The site on subunit E of the Desulfuromonas V-type ATP synthase posed a problem of mixed charge. Acidic and basic side chains lay close together on helices and neighbouring strands, so a binder had to accommodate both while satisfying exposed backbone groups. All structures and changes in binding described here were predicted by computation, and none was measured.

Target sequence, possibly a single domain: MEALRRQGEEKTRAVREQAEAEEQKARGEALERLDRLEAEFRERRGRALDEQSGALLGEAAAKMRRVRLEAEHALAERLWSLARDALPRLRGDGYPAAFAGLVGELHPLEWQTVRVNPADRDLAAGHFPGAEIGTDPGIVGGLEAVAPGGKVRVCSTWEKRLERAWDELLPGLFREIRRELEDDDAAAKS

Starting nanobody, numbered sequentially: QVQLVESGGGLVQPGGSLRLSCAASGFTFSSYDMAWFRQAPGKEREGVSWLSARGGSATYVDSVKDRFTISRHNANNTVYLQMNMLKPEDTAIYYCAAVKAAEIIFIEDEYDYWGQGTQVTVSS

Modelled complex:
Amino acid sequence: MEALRRQGEEKTRAVREQAEAEEQKARGEALERLDRLEAEFRERRGRALDEQSGALLGEAAAKMRRVRLEAEHALAERLWSLARDALPRLRGDGYPAAFAGLVGELHPLEWQTVRVNPADRDLAAGHFPGAEIGTDPGIVGGLEAVAPGGKVRVCSTWEKRLERAWDELLPGLFREIRRELEDDDAAAKS
Amino acid sequence: QVQLVESGGGLVQPGGSLRLSCAASGFTFSSYDMAWFRQAPGKEREGVSWLSARGGSATYVDSVKDRFTISRHNANNTVYLQMNMLKPEDTAIYYCAAVKAAEIIFIEDEYDYWGQGTQVTVSS
């Protein structure tokens, strides 16, 4: 009688103790899940802030590049206008030799029509005795020529030669301007 | 990629006018000379007009002189051909072409880039 009662009480205690152990294990696992979720949230928040900062910096950098490119373009256009406007100054005592040099660069064709500056009409007639000599005050120096049949045409004017050389010249001009601006900044600080 | 896209072609009566446009992309437009060529049915393609990269010098084939005007807007990367007093012999496919440093203006092998062409038809 008493032995059976004790055995029943021991089984009841064992079941209760196992239930408490399972509850503590479940609570521990829940706390670990919460810790992992907190760590995941903190890391995800950190990545979102980094991505937002990177996007803002990227947008600012792109805008600054565009502003610089626009300013460089405006400067290049001003430099072109100055160079073109300076071309008439090359018409000194050496001009007839420079003109002859341009003639020597032409293909050895029988040129039918030659257009030059009005001041160059006689000079051109000497080099192209069989050609019709036309004039155009827009040609600062050099010549345009048309072969018989009209399919072969050349433009060997000073403005066209400046155009051809411009992409090679312009980077050097920008380097010189940057150097002078840096020298001016250094002088202003001294 | 480089593209030249012509537009503005069509059917017009003799004596009428058309304005062709060529929109350019993929290269530094202001460094390139621009030209219009045309090819009539059964004929070789021929030069029509040329304009220097900065727009300071232009030439025209004799048959269109005083009727056609070439121009460019470097800010918009576009070249134009204004065609006035059109004649049936102006009927052709008109091509836009670009060249960086051609010495010989109307030699098509010198040109780096070409458009697909736009049809101009002048019906009598």
């Amino acid at each position: 009688m008493e032995a059976l009662r004790r055995q029943g009480e021991e089984k009841t205690r064992a079941v209760r103790e196992q239930a408490e152990a399972e509850e503590q294990k479940a609570r521990g696992e829940a706390l670990e899940r919460l810790d992992r979720l907190e760590a995941e949230f903190r890391e995800r928040r950190g990545r979102a802030l980094d991505e937002q900062s990177g996007a803002l910096l990227g947008e600012a950098a792109a805008k600054m590049r565009r502003v610089r490119l626009e300013a460089e373009h405006a400067l290049a256009e001003r430099l072109w206008s100055l160079a073109r406007d300076a071309l008439p100054r090359l018409r000194g005592d050496g001009y007839p030799a420079a003109f002859a040099g341009l003639v020597g660069e032409l293909h050895p064709l029988e040129w039918q029509t030659v257009r030059v500056n009005p001041a160059d009409r006689d000079l051109a007639a000497g080099h192209f005795p069989g050609a019709e000599i036309g004039t155009d005050p827009g040609i600062v120096g050099g010549l345009e020529a048309v072969a018989p049949g009209g399919k072969v045409r050349v433009c060997s004017t000073w403005e066209k030669r400046l155009e051809r050389a411009w992409d090679e010249l312009l980077p050097g001009l920008f380097r010189e301007i940057r150097r002078e601006l840096e020298d001016d900044d250094a002088a202003a600080k001294s | 990629q480089v593209q030249l896209v012509e537009s503005g072609g069509g059917l017009v009566q003799p004596g009428g006018s058309l304005r062709l446009s060529c929109a350019a992309s993929g290269f530094t437009f202001s460094s390139y000379d621009m030209a219009w060529f045309r090819q009539a049915p059964g004929k070789e393609r021929e030069g029509v007009s040329w304009l220097s990269a900065r727009g300071g010098s232009a030439t025209y084939v004799d048959s269109v002189k005083d009727r056609f005007t070439i121009s460019r807007h470097n800010a918009n990367n576009t070249v134009y051909l204004q065609m006035n007093m059109l004649k049936p012999e102006d009927t052709a496919i008109y091509y836009c072409a670009a060249v960086k440093a051609a010495e010989i203006i109307f030699i098509e092998d010198e040109y780096d880039y070409w458009g697909q062409g736009t049809q101009v038809t002048v019906s009598s």

Initially, binder Asp33 (CDR1), Arg54 (CDR2) and Lys100 (CDR3) formed salt bridges with target Lys160, Glu77 and Asp167, respectively. Several other binder residues gathered around target Arg153, on a strand. This nanobody was the first lead.

## Design 1

Changing binder Ser52 to Glu, Lys100 to Thr, Ile105 to Val and Phe106 to Tyr had a strongly unfavorable predicted effect on binding. No reliable pose emerged. Thr100 could not retain the salt bridge to target Asp167, and Glu52 brought negative charge near target Glu163, but neither effect was isolated.

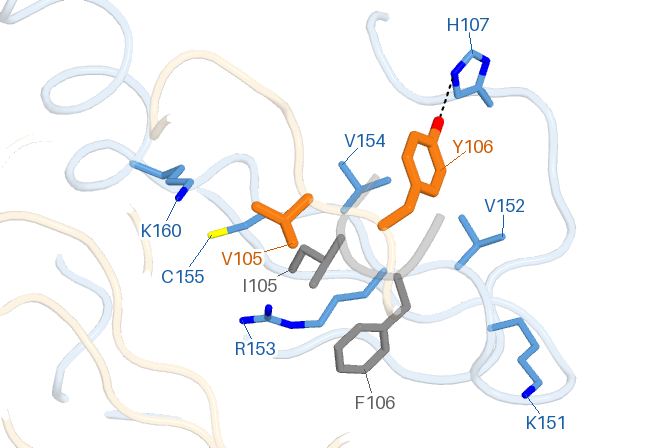
Binder Ile105 to Val and Phe106 to Tyr near target Arg153, with old side chains gray, new ones orange and target residues blue. In every panel, a dashed line is a polar contact in that particular model; only those that persist from model to model count as bonds in the text.

## Design 2

The combination of Ser52 to Phe, Ala53 to Thr, Arg54 to Ser and Ala102 to Val was classed as sharply reducing predicted affinity. Its placement was uncertain. Three changes enlarged small residues beside target Glu163 or Arg164, while the fourth removed the arginine that paired with target Glu77.

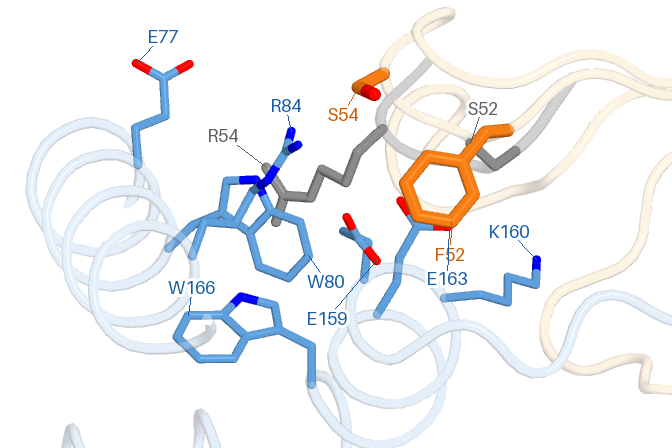
Binder Arg54 to Ser and Ser52 to Phe, with target Glu77, Trp80 and Glu163.

## Design 3

With Ser52 to Lys, Ala58 to Asp, Thr59 to Trp and Glu103 to Asp, modelled binding was far worse than for the current lead. The complex could not be modelled with confidence. Trp59 replaced a small hydrogen-bonding partner of target Arg153 with a bulky ring, one of several possible causes.

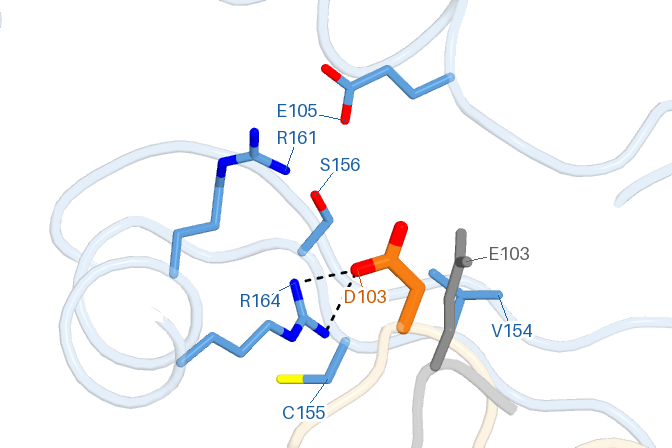
Binder Glu103 to Asp, with target Cys155, Arg161 and Arg164.

## Design 4

A nanobody carrying Ser31 to Glu, Ser52 to Asp, Ala58 to Leu and Phe106 to Asn was expected to fall far behind the current lead. It too lacked a dependable pose. Glu31 and Asp52 introduced acids near target Asp167 and Glu163, possibly causing repulsion. Every design so far had replaced binder Ser52, though never alone.

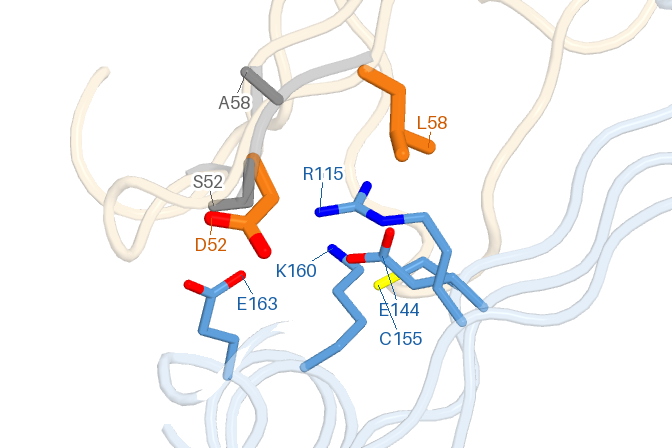
Binder Ala58 to Leu and Ser52 to Asp, laid onto the earlier pose, with target Arg115, Glu144 and Glu163.

## Design 5

Under Arg54 to Ile alone, computed affinity dropped steeply. No trustworthy pose remained. Besides pairing with target Glu77, the arginine had lain against Trp80 and Glu163 and made a backbone hydrogen bond to Glu163. Isoleucine kept hydrophobic surface but lacked the reach and charge, which suggested that this helical patch needed both.

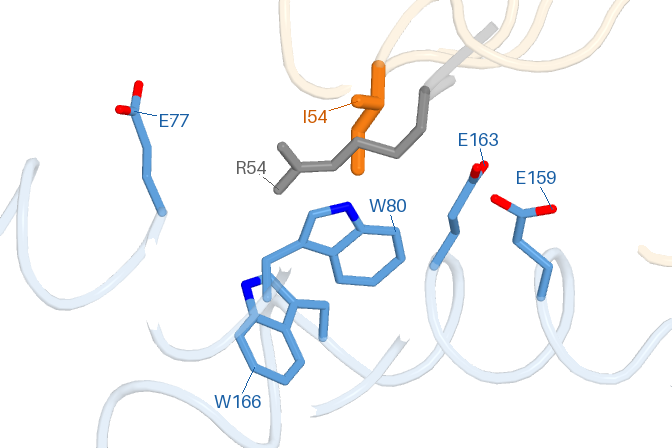
Binder Arg54 to Ile, with target Glu77, Trp80 and Glu163.

## Design 6

Phe106 to Tyr weakened predicted binding. The CDR3 phenylalanine had rested against target Arg153, whereas tyrosine only grazed Lys151. Framework Tyr60 and Asp62 of the binder also lost their backbone hydrogen bond and salt bridge to Arg153. The added hydroxyl may have shifted the ring and disturbed its surroundings.

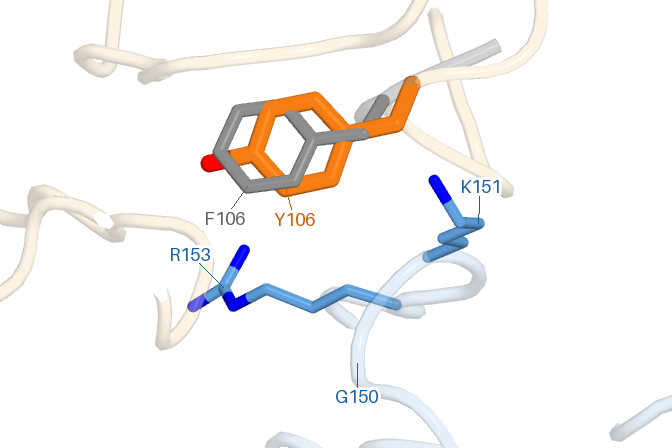
Binder Phe106 to Tyr, with target Gly150, Lys151 and Arg153.

## Design 7

The computed effect of Ser31 to Gly was essentially null, and the change was not retained. This CDR1 serine had only brushed target Asp167, and glycine made no steady contact, so the hydroxyl apparently contributed little.

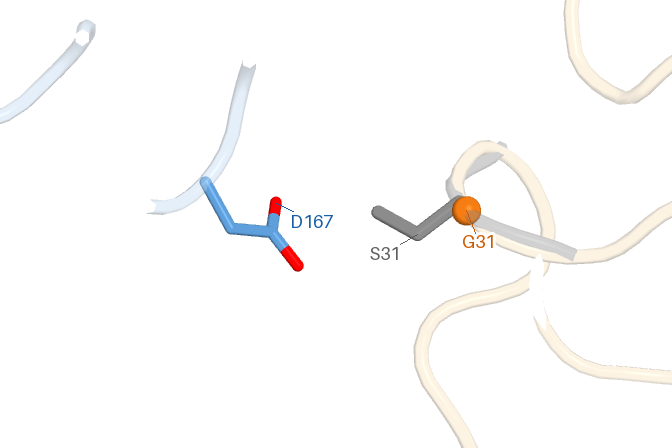
Binder Ser31 to Gly, beside target Asp167.

## Design 8

Ile107 to Leu was classed as enhancing predicted affinity, and this design became the current lead. Isoleucine had marginal contact with target Lys151 and Val152, and leucine had no persistent contact. The contacts did not explain the gain, although removing a β-branched residue may have eased the CDR3 conformation.

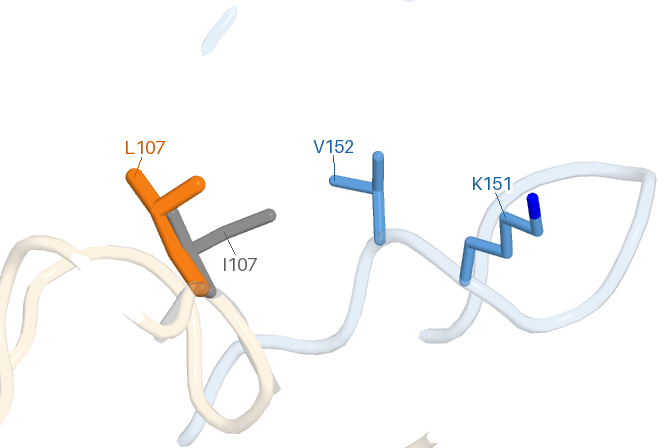
Binder Ile107 to Leu, with target Lys151 and Val152.

## Design 9

Against the current lead, Glu103 to Leu was modelled as far worse. The glutamate had lightly touched target His107, Arg153 and Val154. Leucine gained a main-chain hydrogen bond with target Cys155, but binder Thr59 exchanged its hydrogen bond to Arg153 for simple packing, and binder Ile105 lost its packing on Val154. A purely hydrophobic side chain may have suited these polar surroundings poorly.

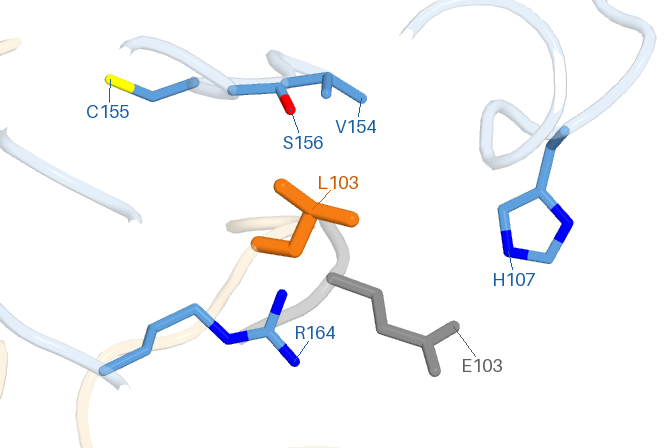
Binder Glu103 to Leu, with target His107, Cys155 and Arg164.

## Design 10

Glu103 to Asp was expected to come out about level with the current lead, which was kept. Aspartate preserved the charge and the light contacts, adding a faint one with target Arg164. The exact length of the acid seemed unimportant.

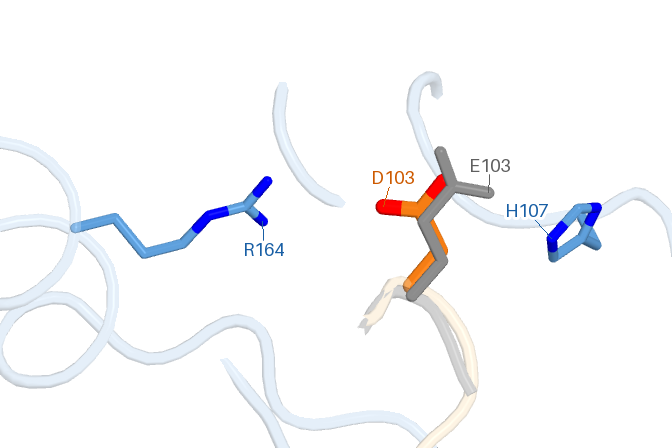
Binder Glu103 to Asp, with target His107 and Arg164.

## Design 11

Under Arg54 to Ser, Gly56 to Ala, Ala58 to Leu and Glu103 to Lys, predicted affinity moved far downward. No convincing pose was found. Loss of the arginine was a plausible cause, given design 5, but Lys103 also reversed a charge near target Arg153.

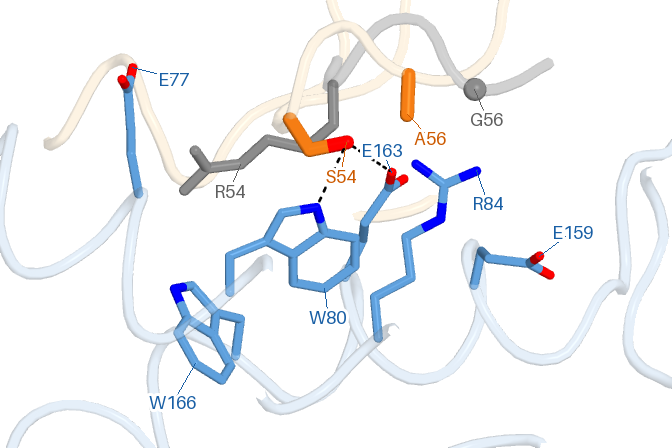
Binder Arg54 to Ser and Gly56 to Ala, with target Glu77, Trp80 and Glu159.

## Design 12

Gly56 to Ser weakened modelled binding. The CDR2 glycine had scarcely reached target Glu159, while serine packed against it and hydrogen-bonded to Glu163. These added contacts did not account for the loss; the loop may have depended on a backbone geometry that glycine adopts more easily.

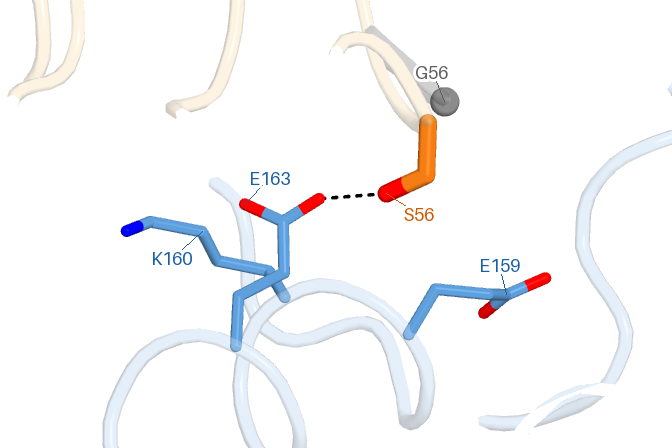
Binder Gly56 to Ser, with target Glu159, Lys160 and Glu163.

## Design 13

Phe106 to Gly had a favorable predicted effect and was carried forward. Glycine gave up the ring's packing on target Arg153, and binder Trp50 switched from target Cys155 to that arginine. Binder Ala101 gained packing on target Glu163 and a backbone hydrogen bond to Arg164. These gains came despite losing the bonds from binder Ala53 to Glu163 and from Asp62 to Arg153. Removing the ring, unlike enlarging it to tyrosine, may have let the interface settle more closely.

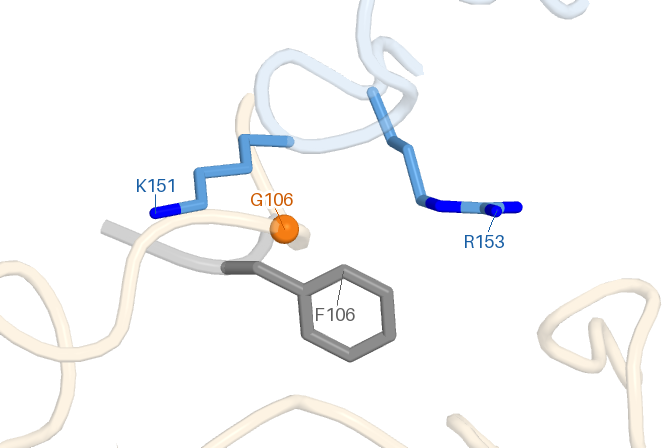
Binder Phe106 to Gly, with target Lys151 and Arg153.

## Design 14

The set Asp33 to Met, Ala53 to Asp, Ser57 to Ile and Ile105 to Thr was classed as strongly reducing computed affinity. The pose was unresolved. The changes removed the side chains bonding to target Lys160 and Glu144, put an acid beside Glu163 and altered a residue resting on Arg153. Their contributions could not be separated.

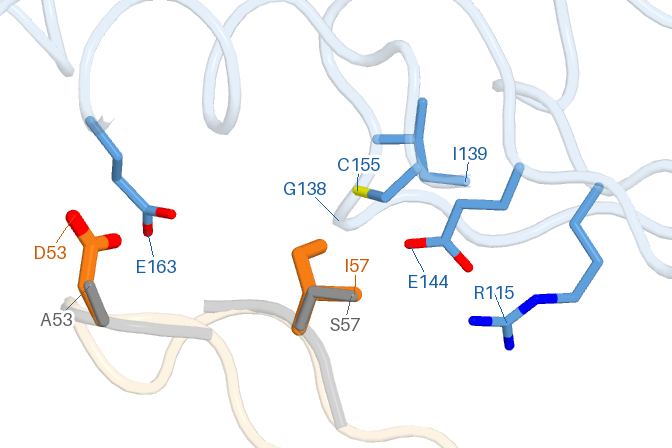
Binder Ser57 to Ile and Ala53 to Asp, laid onto the earlier pose, with target Glu144 and Glu163.

## Design 15

With Thr59 to Ser, Ala102 to Ser, Glu103 to Thr and Ile104 to Leu, predicted binding was better than for the current lead, and all four changes were kept. Ser59 hydrogen-bonded to target Arg153, which Thr59 by then only skimmed. Ser102 preserved a backbone hydrogen bond to target Lys160, and Leu104 remained peripheral.

In the preceding lead, Glu103 had come to pair with target Arg161, pack on Arg164 and bond main chain to main chain with Cys155. Threonine gave up the salt bridge but kept the Cys155 bond, packed on Ser156 and hydrogen-bonded to Arg164. No single change could be credited.

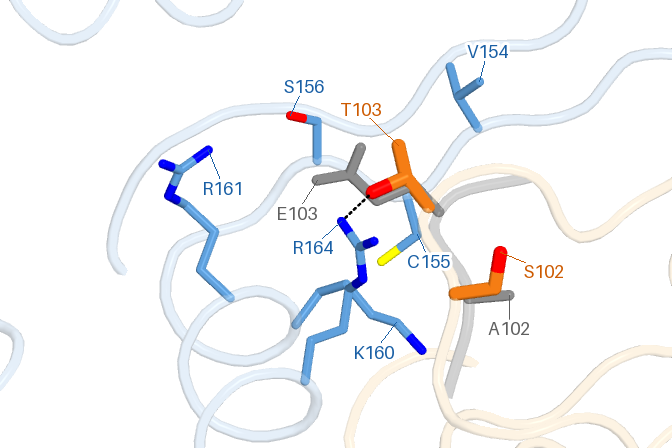
Binder Glu103 to Thr and Ala102 to Ser, with target Cys155, Ser156, Lys160 and Arg164.

## Final design and preferences of the site

Design 15 was the best overall, with a confidently modelled interface and predicted binding far better than at the start. It carried Ser59, Ser102, Thr103, Leu104, Gly106 and Leu107, the last now resting on target Lys151.

Final sequence: QVQLVESGGGLVQPGGSLRLSCAASGFTFSSYDMAWFRQAPGKEREGVSWLSARGGSASYVDSVKDRFTISRHNANNTVYLQMNMLKPEDTAIYYCAAVKASTLIGLEDEYDYWGQGTQVTVSS

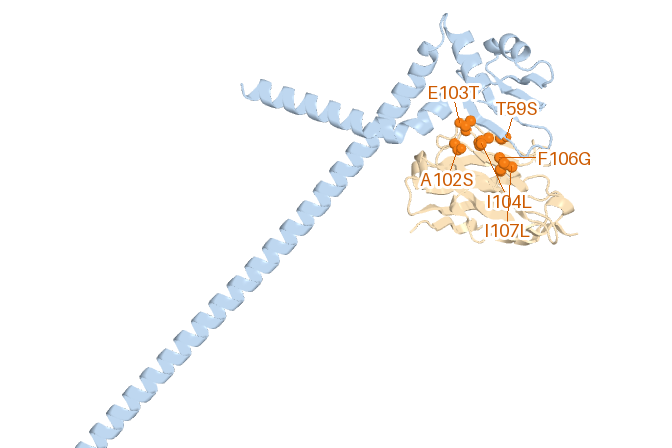
The final complex, with the target pale blue, the binder pale orange and side chains differing from the start as orange spheres.

On the target helices, the predictions favored complementary charges: binder Arg54 against Glu77 and Trp80, Asp33 against Lys160, and Lys100 against Asp167. Only Arg54 was tested alone. Along the strands, they favored main-chain pairing of binder 103 and 105 with target Cys155 and Arg153, Trp50 packed on Arg153, and small hydroxyl groups at 57 and 59 for target Glu144 and Arg153.

They also favored glycine at binder 56 and 106, leucine at 107, and a polar residue at 103, either acidic or threonine. Isoleucine at 54, serine at 56, leucine at 103 and tyrosine at 106 were each predicted to be harmful. Larger residues at 52 and new acids near target Glu163 or Asp167 appeared only in poorly performing combinations, so the case for avoiding them was weaker.